How can an antibody grip a surface that mixes oily side chains, exposed backbone and charges of both signs? Nonpolar groups favor burial, while polar groups that give up water need new partners. This is the problem posed by SsgB, a sporulation-specific cell division protein from Streptomycetaceae.

Target: MPGRHPMHDQGPAGGADSTALPLEAQLFVGEGQFIDLPVRFAYRREAPFAVLLEFPGPNEGAGAWEFSRDLLWEGLHEPAGLGDVRIWPPCHCRGRRQLRIMLVGNEGTALLDLPAKPLRDWLRDRSFALVPRGTESGLIDWDAELGRLVGDR

Starting antibody Fv: VH: QVQLVQSGPEVKKPGASVKVSCKASGYTFTDYAISWVRQAPGQGLEWLGWINPNSGGTNYAQKFQGRVTMTTDTSTSTASMELRSLRSDDTAVYYCARQQQVIIGEDLPTGNGPLDPWGQGTLVTVSS VL: DIQMTQSPVSLSASVGDRVTITCRASQSIDIFVNWYQQKPGRAPKLLIYYADNLQTGGPSRFSGRGSETEFSLTISSLQPEDFATYYCQQVYSSPTTFGQGTKLEIK

Predicted complex (target, then binder):
């Protein structure tokens, strides 16, 4: 075991190497309407730069969206975006107390409103506790990554 | 590349009907709705409705309800719009456009995305 | 029906100018506004979707802003190919409706 591995003698369900947060999102479905949609954020130690956004239950076919943990953290405070993911913080000036995430897929977009506080608390108290910000590269096996880029030596 | 190619210009008399076709290529036809929008000479844009090629469901603007029928043929990737009981103020360029969807994976419907791409347009002239 | 009111109706400007076109909705529509460019004899072309998202491959000099009822399209430094008519569109609810258009002409 690497010296950085968290304590795991209990055999917990994902507590040592991962953490997850179920949330209720609101999805825009047109005609001026939002519907409730269960979502799940996940963070795994083996992919320390990324979070997963998952759609459990009947919407599991929508897949999982993997994107930067730092992007999510930035988007909680200021509008942020990279590629197929854009995030807006709550805006008191407009009365919207929810974080907004836009996902741009091949077939179109999804616009999700989410409770900001539980997500911020989860990142701060669970995800950053598992792997602190700025320490992610210490978990990367750079010799293996460089070997993949240039071939085995 | 995604393309929508429309049928050629039409000249009609008042009271007649016209059918404009729109052939799609470069994408999975059943994954996107097709909207129809018209533009009278020197005027702005007016939406007529959309059709979902997967379900066959339609949504027509109230102004055209009863006069418009939209259909698709998935075997040829073709959408069609028929406008009946033509009047001189129906003279316009008629566009089809692929409508981006608001996704999440189920049967969820919505035609509230942007229009991209558009067909080249079909001039329909209604004169006596 | 939701009305979209564009201003100005027309505008003359020179290459290199910064231009802003506005669009006002008759009710709150969140961010659900798109912007289209149309050149004479051509189909409209999507530039901006959902208020401020630049369509893939679109020039970075185009930007959108706004929410609720007030929206704008800005061109930071006009190029010769930008002289066209611009339309806003609400996609919040049916029927989707367009602004009257803004014709941007060379000075």
């Amino acid at each position: 075991m690497p010296g950085r591995h968290p304590m795991h003698d209990q055999g917990p369900a994902g507590g040592a190497d991962s953490t997850a947060l179920p949330l209720e999102a609101q999805l825009f479905v047109g005609e001026g309407q939002f519907i409730d949609l269960p979502v799940r954020f996940a963070y795994r130690r083996e992919a320390p730069f990324a979070v997963l956004l998952e759609f459990p239950g009947p919407n599991e076919g929508a897949g999982a969206w993997e994107f930067s943990r730092d992007l999510l953290w930035e988007g909680l405070h200021e509008p942020a975006g990279l590629g197929d993911v854009r995030i807006w913080p709550p805006c008191h000036c407009r009365g919207r107390r929810q974080l907004r995430i836009m996902l741009v897929g091949n077939e179109g977009t999804a616009l999700l409103d989410l409770p900001a506080k539980p997500l911020r608390d989860w990142l701060r108290d669970r995800s950053f506790a598992l792997v602190p910000r700025g320490t992610e590269s210490g978990l990367i096996d750079w010799d293996a990554e460089l070997g993949r880029l240039v071939g085995d030596r | 590349q995604v393309q929508l190619v429309q049928s050629g210009p039409e000249v009609k008399k008042p009271g007649a009907s016209v059918k404009v076709s729109c052939k799609a290529s470069g994408y999975t036809f059943t994954d996107y709705a097709i909207s129809w929008v018209r533009q009278a000479p020197g005027q702005g844009l007016e939406w007529l409705g959309w059709i979902n090629p997967n379900s066959g469901g339609t949504n027509y603007a109230q102004k055209f309800q009863g006069r418009v029928t939209m259909t698709t043929d998935t075997s040829t990737s073709t959408a069609s719009m028929e406008l009946r009981s033509l009047r001189s103020d129906d003279t316009a360029v008629y566009y089809c456009a692929r409508q981006q969807q608001v996704i999440i994976g189920e049967d969820l419907p919505t035609g509230n995305g942007p229009l991209d791409p558009w067909g080249q347009g079909t001039l329909v002239t209604v004169s006596s | 029906d939701i009305q979209m009111t564009q201003s100005p109706v027309s505008l003359s400007a020179s290459v290199g100018d910064r231009v802003t076109i506005t669009c006002r909705a008759s009710q709150s529509i969140d961010i659900f506004v798109n912007w289209y460019q149309q050149k004479p004899g051509r189909a409209p072309k999507l530039l901006i979707y959902y208020a401020d998202n630049l369509q893939t491959g679109g020039p970075s000099r185009f930007s959108g802003r706004g929410s609720e009822t007030e929206f704008s399209l800005t061109i930071s430094s006009l190029q010769p190919e930008d002289f066209a008519t611009y339309y806003c569109q609400q996609v919040y609810s049916s029927p989707t409706t367009f602004g009257q258009g803004t014709k941007l002409e060379i000075k």

All structures and outcomes here come from computational modelling, not measurement. Numbering is sequential along each chain. Antibody residues are marked VH or VL, and unmarked residues belong to SsgB. Each trial is compared with the template, the best design so far.

Trial 1. VH Asn59 grazes Glu31, and VL Asp52 forms a salt bridge with Arg86. What is the expected effect of VH N59K with VL D52Q?

Prediction: Essentially no change in binding, so the template stays. The lysine remains peripheral, and the glutamine rests against Trp88. The salt bridge seems replaceable.

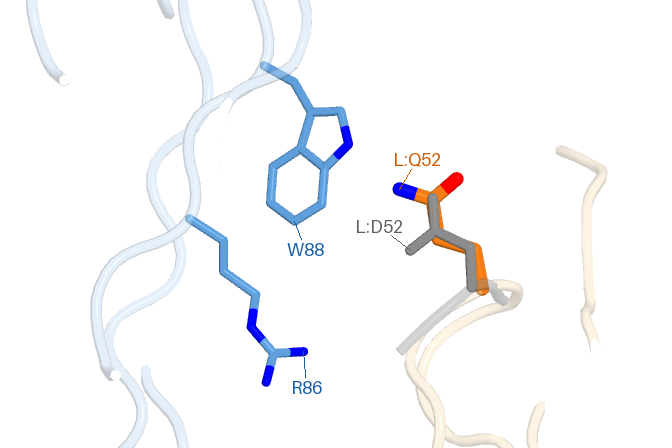
VL D52Q near Arg86 and Trp88, with the old side chain gray, the new one orange and target residues blue. In every panel, a dashed line is a polar contact in that particular model; the text follows the consensus of the predictions, so the two can differ.

Trial 2. VH Ile103, in CDR-H3, lies against Glu107 and Gly108. VL Tyr50 touches Met102 and hydrogen-bonds to Thr109. Would VH I103V with VL Y50M make a poorer binder?

Prediction: Yes, a poorer one. The shorter valine loses steady contact, and methionine keeps Met102 but drops the hydrogen bond. Either loss could be responsible.

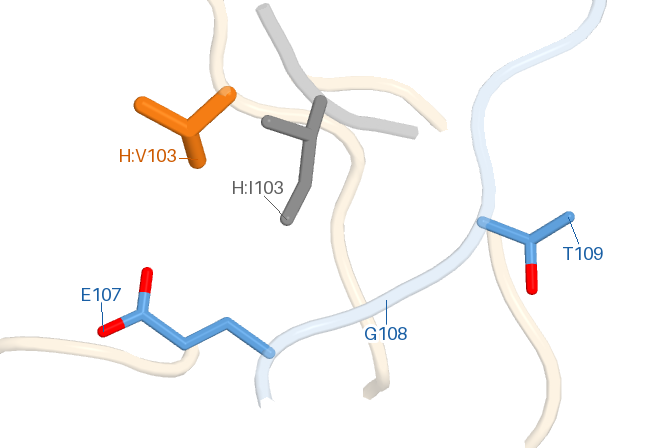
VH I103V near Glu107, Gly108 and Thr109.

Trial 3. VL Asn53 hydrogen-bonds to Arg86, and VL Val91 brushes Phe28. Is the VL N53D, VL V91P variant worse than the template?

Prediction: Yes, far worse. Aspartate gains a salt bridge with Arg86, but proline makes no steady contact and CDR-H3 loses contacts with Glu107. Proline may distort CDR-L3, though neither mutation is tested alone.

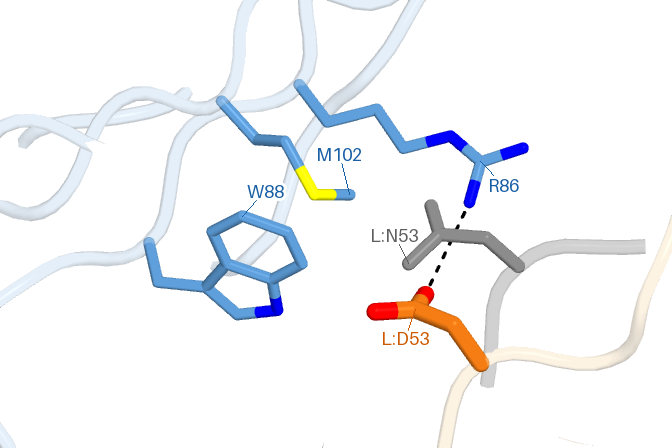
VL N53D near Arg86, Trp88 and Met102.

Trial 4. VH Tyr32 touches Glu107 and hydrogen-bonds to the Asn106 backbone, while VL Ser93 touches Glu31. Which way do VH Y32H and VL S93K shift affinity?

Prediction: Upward, and both enter the template. Histidine bonds to the Glu107 backbone instead, and lysine lies against Glu31 without a salt bridge. Both may suit these acidic loops, but their contributions cannot be separated.

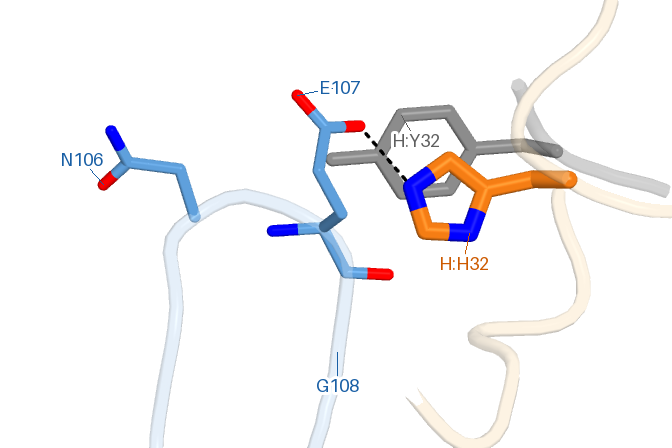
VH Y32H near Asn106, Glu107 and Gly108.

Trial 5. VH Leu108 has no steady target contact, and VL Ile31 sits against Leu111. In a word or two, what do VH L108K and VL I31Y do to binding?

Prediction: Steep decline. Lysine finds no partner, and tyrosine leaves Leu111 for Arg94 and Arg100. Losing a snug aliphatic contact is a plausible cause.

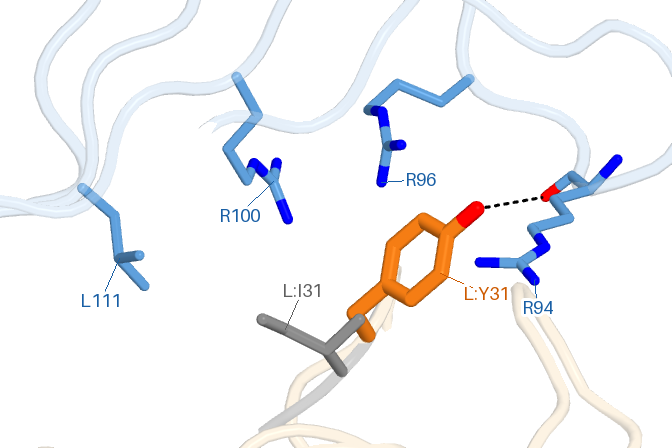
VL I31Y near Arg94, Arg96, Arg100 and Leu111.

Trial 6. VH His32 engages Glu107, and VH Asn112 touches Gly30. What would you expect from VH H32Y with VH N112Y?

Prediction: Probably weaker binding. The restored tyrosine bonds to the backbone of Asn106 and Glu107, while VH Tyr112 spreads across Val29, Gly30 and Glu31. These added contacts do not explain the decline.

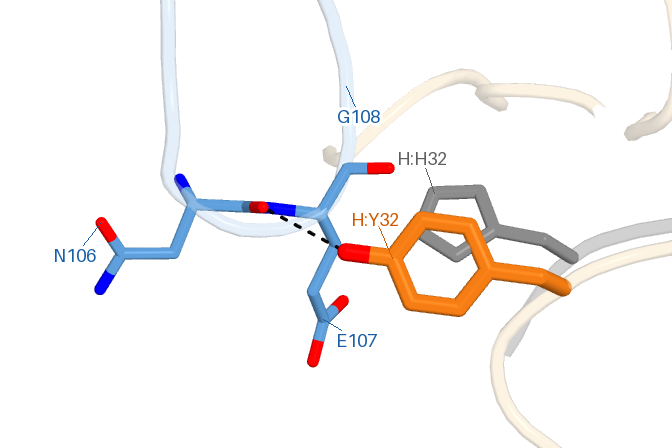
VH H32Y near Asn106, Glu107 and Gly108.

Trial 7. VH Asn112 still rests on Gly30. What is the expected effect of VH N112P alone?

Prediction: About the same binding, and the template stays. Proline only skims Phe28 and Gly30, suggesting that the asparagine contributes little.

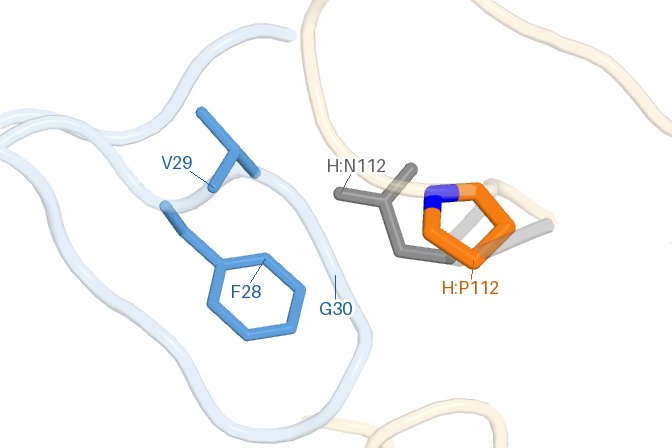
VH N112P near Phe28, Val29 and Gly30.

Trial 8. VH Pro109 grazes Val29, and VL Ile31 contacts Leu111. Suppose VH P109W and VL I31E were present. Would binding suffer?

Prediction: Yes, greatly. Glutamate forms salt bridges with Arg94, Arg96 and Arg100 but abandons Leu111. Tryptophan finds no steady contact, and the antibody shifts on the target. Charge pairing apparently cannot offset the disturbance, whichever mutation causes it.

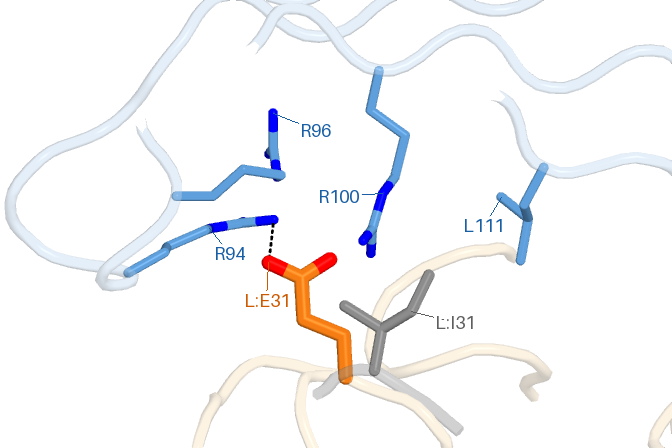
VL I31E near Arg94, Arg96, Arg100 and Leu111.

Trial 9. VL Phe32, in CDR-L1, lies against Phe28 and Leu111. Is the VL F32Y variant worse than the template?

Prediction: Yes, much worse. The ring keeps both partners, but VH Ile103 loses its backbone hydrogen bond with Thr109. The added hydroxyl may be hard to accommodate in this nonpolar patch.

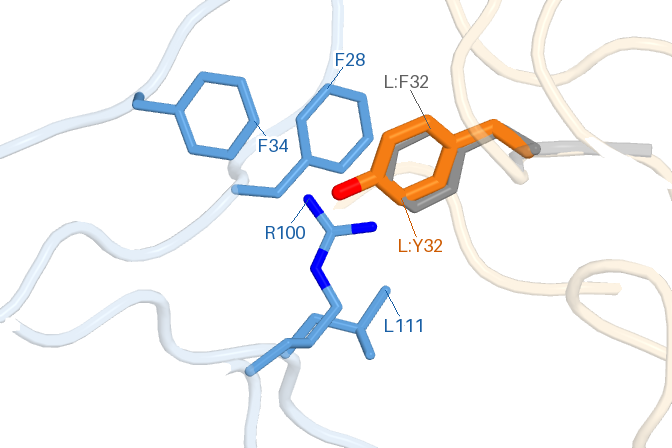
VL F32Y near Phe28, Phe34, Arg100 and Leu111.

Trial 10. VH Gln101 pairs backbone to backbone with Thr109, and VL Asp52 bridges to Arg86. In which direction do VH Q101K and VL D52E move affinity?

Prediction: It likely rises, and both join the template. The lysine's backbone bonds to Glu107 as well as Thr109. Glutamate gives up Arg86 to lie against Trp88 and hydrogen-bond to it. Either the fuller backbone pairing or glutamate's longer reach could help.

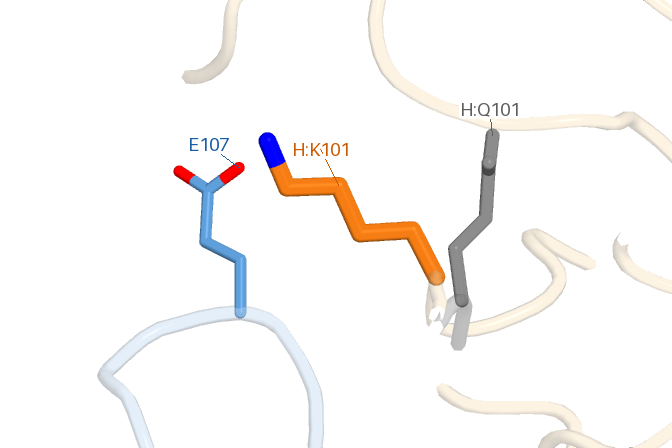
VH Q101K near Glu107.

Trial 11. VL Ile31 still contacts Leu111. Briefly, what is the consequence of VL I31Y alone?

Prediction: Severe decline. Tyrosine trades Leu111 for Arg100, and VH Ile103 loses Trp65, Leu103 and its backbone bond with Thr109. The bulky ring appears to unsettle the wider interface, and could account for trial 5 by itself.

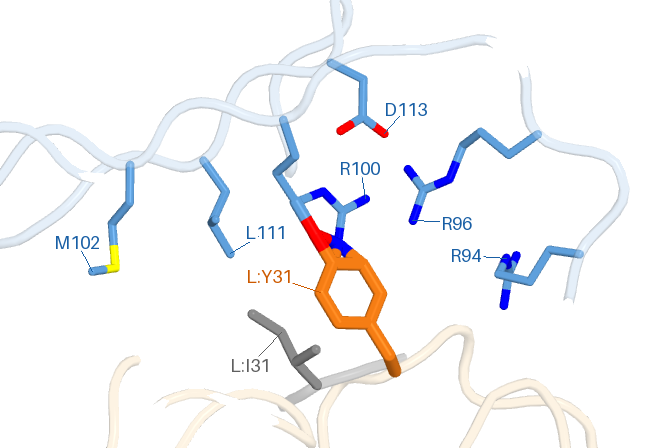
VL I31Y near Arg94, Arg96, Arg100, Met102, Leu111 and Asp113.

Trial 12. VL Tyr50 touches Met102, and VL Ser94 hydrogen-bonds to Glu31 through both backbone and side chain. What would VL Y50M with VL S94R do to binding?

Prediction: Probably weaken it greatly. Methionine retains Met102, while arginine keeps the backbone bond and forms a salt bridge with Glu31. The contacts offer little explanation. VL Y50M now features in two losses, which casts suspicion on it without isolating it.

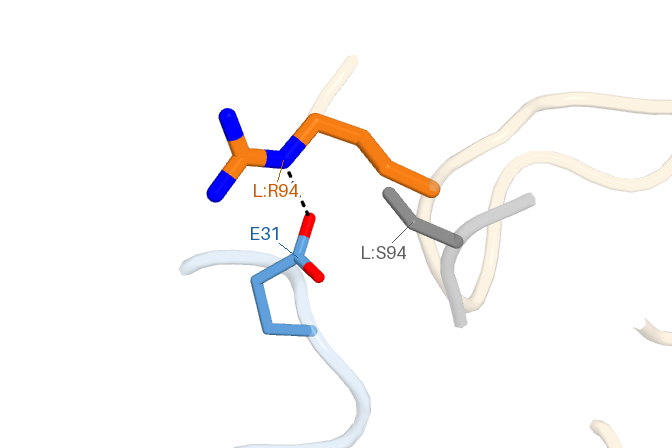
VL S94R near Glu31.

Trial 13. VL Phe32 spans Phe28 and Leu111, and VL Lys93 touches Glu31. How should VL F32V with VL K93S affect binding?

Prediction: They should diminish it. Serine still touches Glu31, but valine reaches only Phe28. Losing Leu111 may matter, as may removing a positive charge beside Glu31.

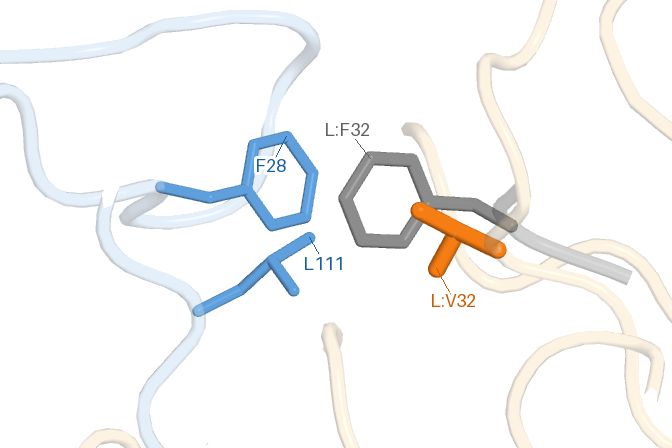
VL F32V near Phe28 and Leu111.

Trial 14. VH Val102 rests against Leu27. With VH V102Q, would the antibody become a poorer binder?

Prediction: No, a better one, which becomes the template. Glutamine keeps Leu27 and hydrogen-bonds to the Phe28 backbone, while VH Arg98 gains a salt bridge with Glu107. The longer side chain probably helps by satisfying a backbone group while preserving the nonpolar contact.

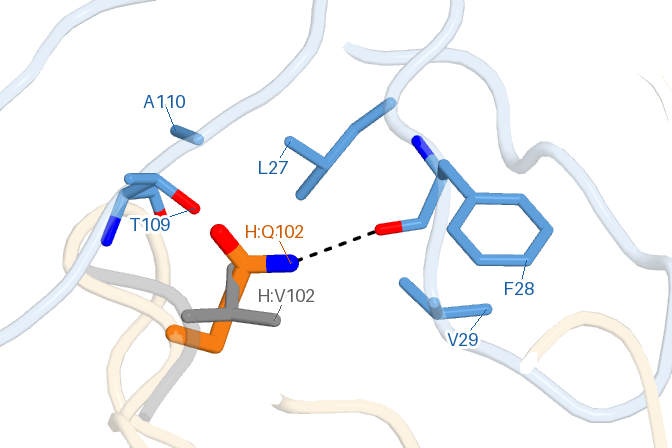
VH V102Q near Leu27, Phe28, Val29, Thr109 and Ala110.

Trial 15. VH Ile103 now contacts Trp65, Leu103, Gly108, Thr109 and Ala110, and VH Asn112 touches Gly30. Is the VH I103S, VH N112I variant worse?

Prediction: Yes, it is worse. Serine only grazes Thr109, and the new isoleucine only grazes Glu31. Since VH position 112 tolerated proline, the lost packing at VH position 103 is the likelier cause.

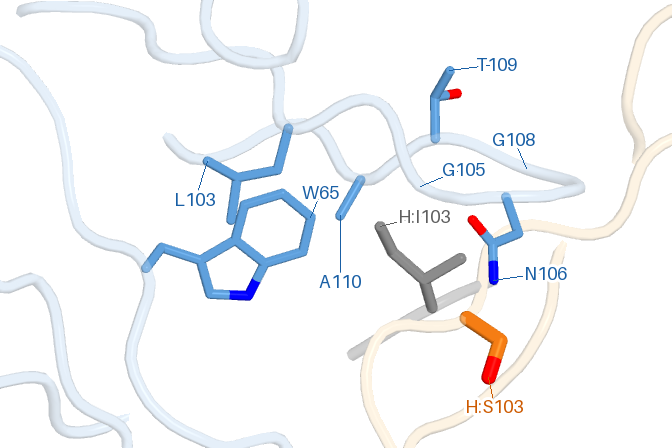
VH I103S near Trp65, Leu103, Gly108, Thr109 and Ala110.

Trial 16. VH Gly105 brushes Asn59. VL Tyr92 covers Phe28 and Gly32 and bonds to the backbone of Glu31 and Gly32. Which way does affinity go with VH G105V and VL Y92V?

Prediction: Likely downward. VH Val105 reaches Leu27, but VL Val92 keeps only a backbone bond with Gly32, and VH Gln102 loses its bond to Phe28. Removing the ring or stiffening CDR-H3 could each be costly.

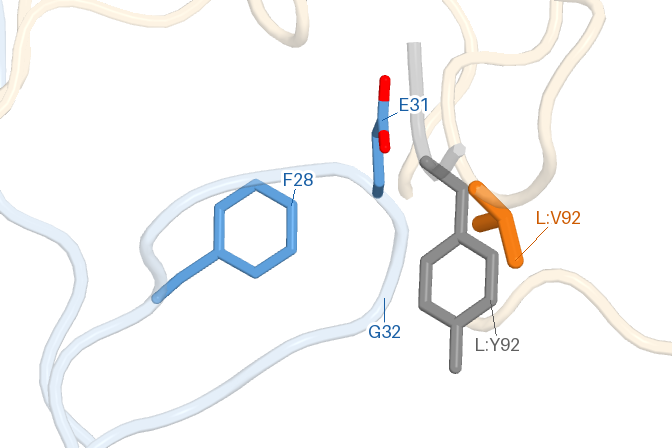
VL Y92V near Phe28, Glu31 and Gly32.

Trial 17. VH Glu106 lightly touches Asn59, and VL Asp30 forms a salt bridge with Arg100. What follows from VH E106Q with VL D30Q?

Prediction: Decline. VH Gln106 has no steady contact, while VL Gln30 touches Phe34 and hydrogen-bonds to Arg100. That neutral bond may be a poor substitute for the charge pair, although both mutations remove a charge.

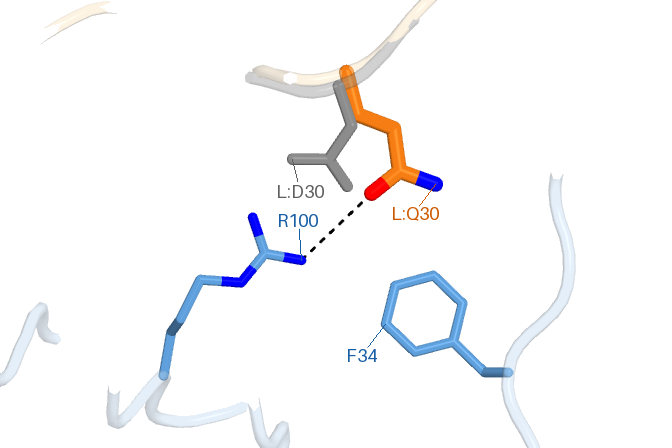
VL D30Q near Phe34 and Arg100.

The best design is the template from trial 14, predicted to bind far better than the start. It carries VH Y32H, VH Q101K, VH V102Q, VL D52E and VL S93K.

Final design: VH: QVQLVQSGPEVKKPGASVKVSCKASGYTFTDHAISWVRQAPGQGLEWLGWINPNSGGTNYAQKFQGRVTMTTDTSTSTASMELRSLRSDDTAVYYCARQQKQIIGEDLPTGNGPLDPWGQGTLVTVSS VL: DIQMTQSPVSLSASVGDRVTITCRASQSIDIFVNWYQQKPGRAPKLLIYYAENLQTGGPSRFSGRGSETEFSLTISSLQPEDFATYYCQQVYKSPTTFGQGTKLEIK

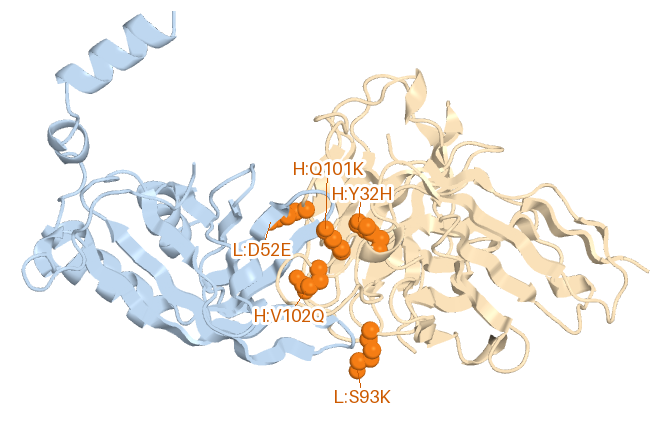
The final complex, with SsgB pale blue, the antibody pale orange and side chains that differ from the start as orange spheres.

What does this target want? The predictions favor a closely fitted nonpolar core. VH Ile103 and VH Ile104 cover the patch around Leu27, Phe55, Trp65 and Leu103. Aliphatic VL Ile31 contacts Leu111, aromatic VL Phe32 spans Leu111 and Phe28, and VL Tyr92 adds a second ring against Phe28.

Around that core, they favor backbone pairing from VH Lys101 and VH Ile103, and an amide at VH position 102 that reaches the Phe28 backbone. VH His32 and VH Arg98 meet Glu107, VL Lys93 and VL Ser94 meet Glu31, acidic VL Asp30 faces Arg100, and VL Glu52 bonds to Trp88.

They disfavor tyrosine at VL positions 31 and 32 most clearly. Paired mutations also argue against shrinking VH Ile103, VL Phe32 or VL Tyr92, or replacing VL Tyr50 with methionine. A new salt bridge is not enough to justify a mutation, since several of the poorest predicted binders gain one.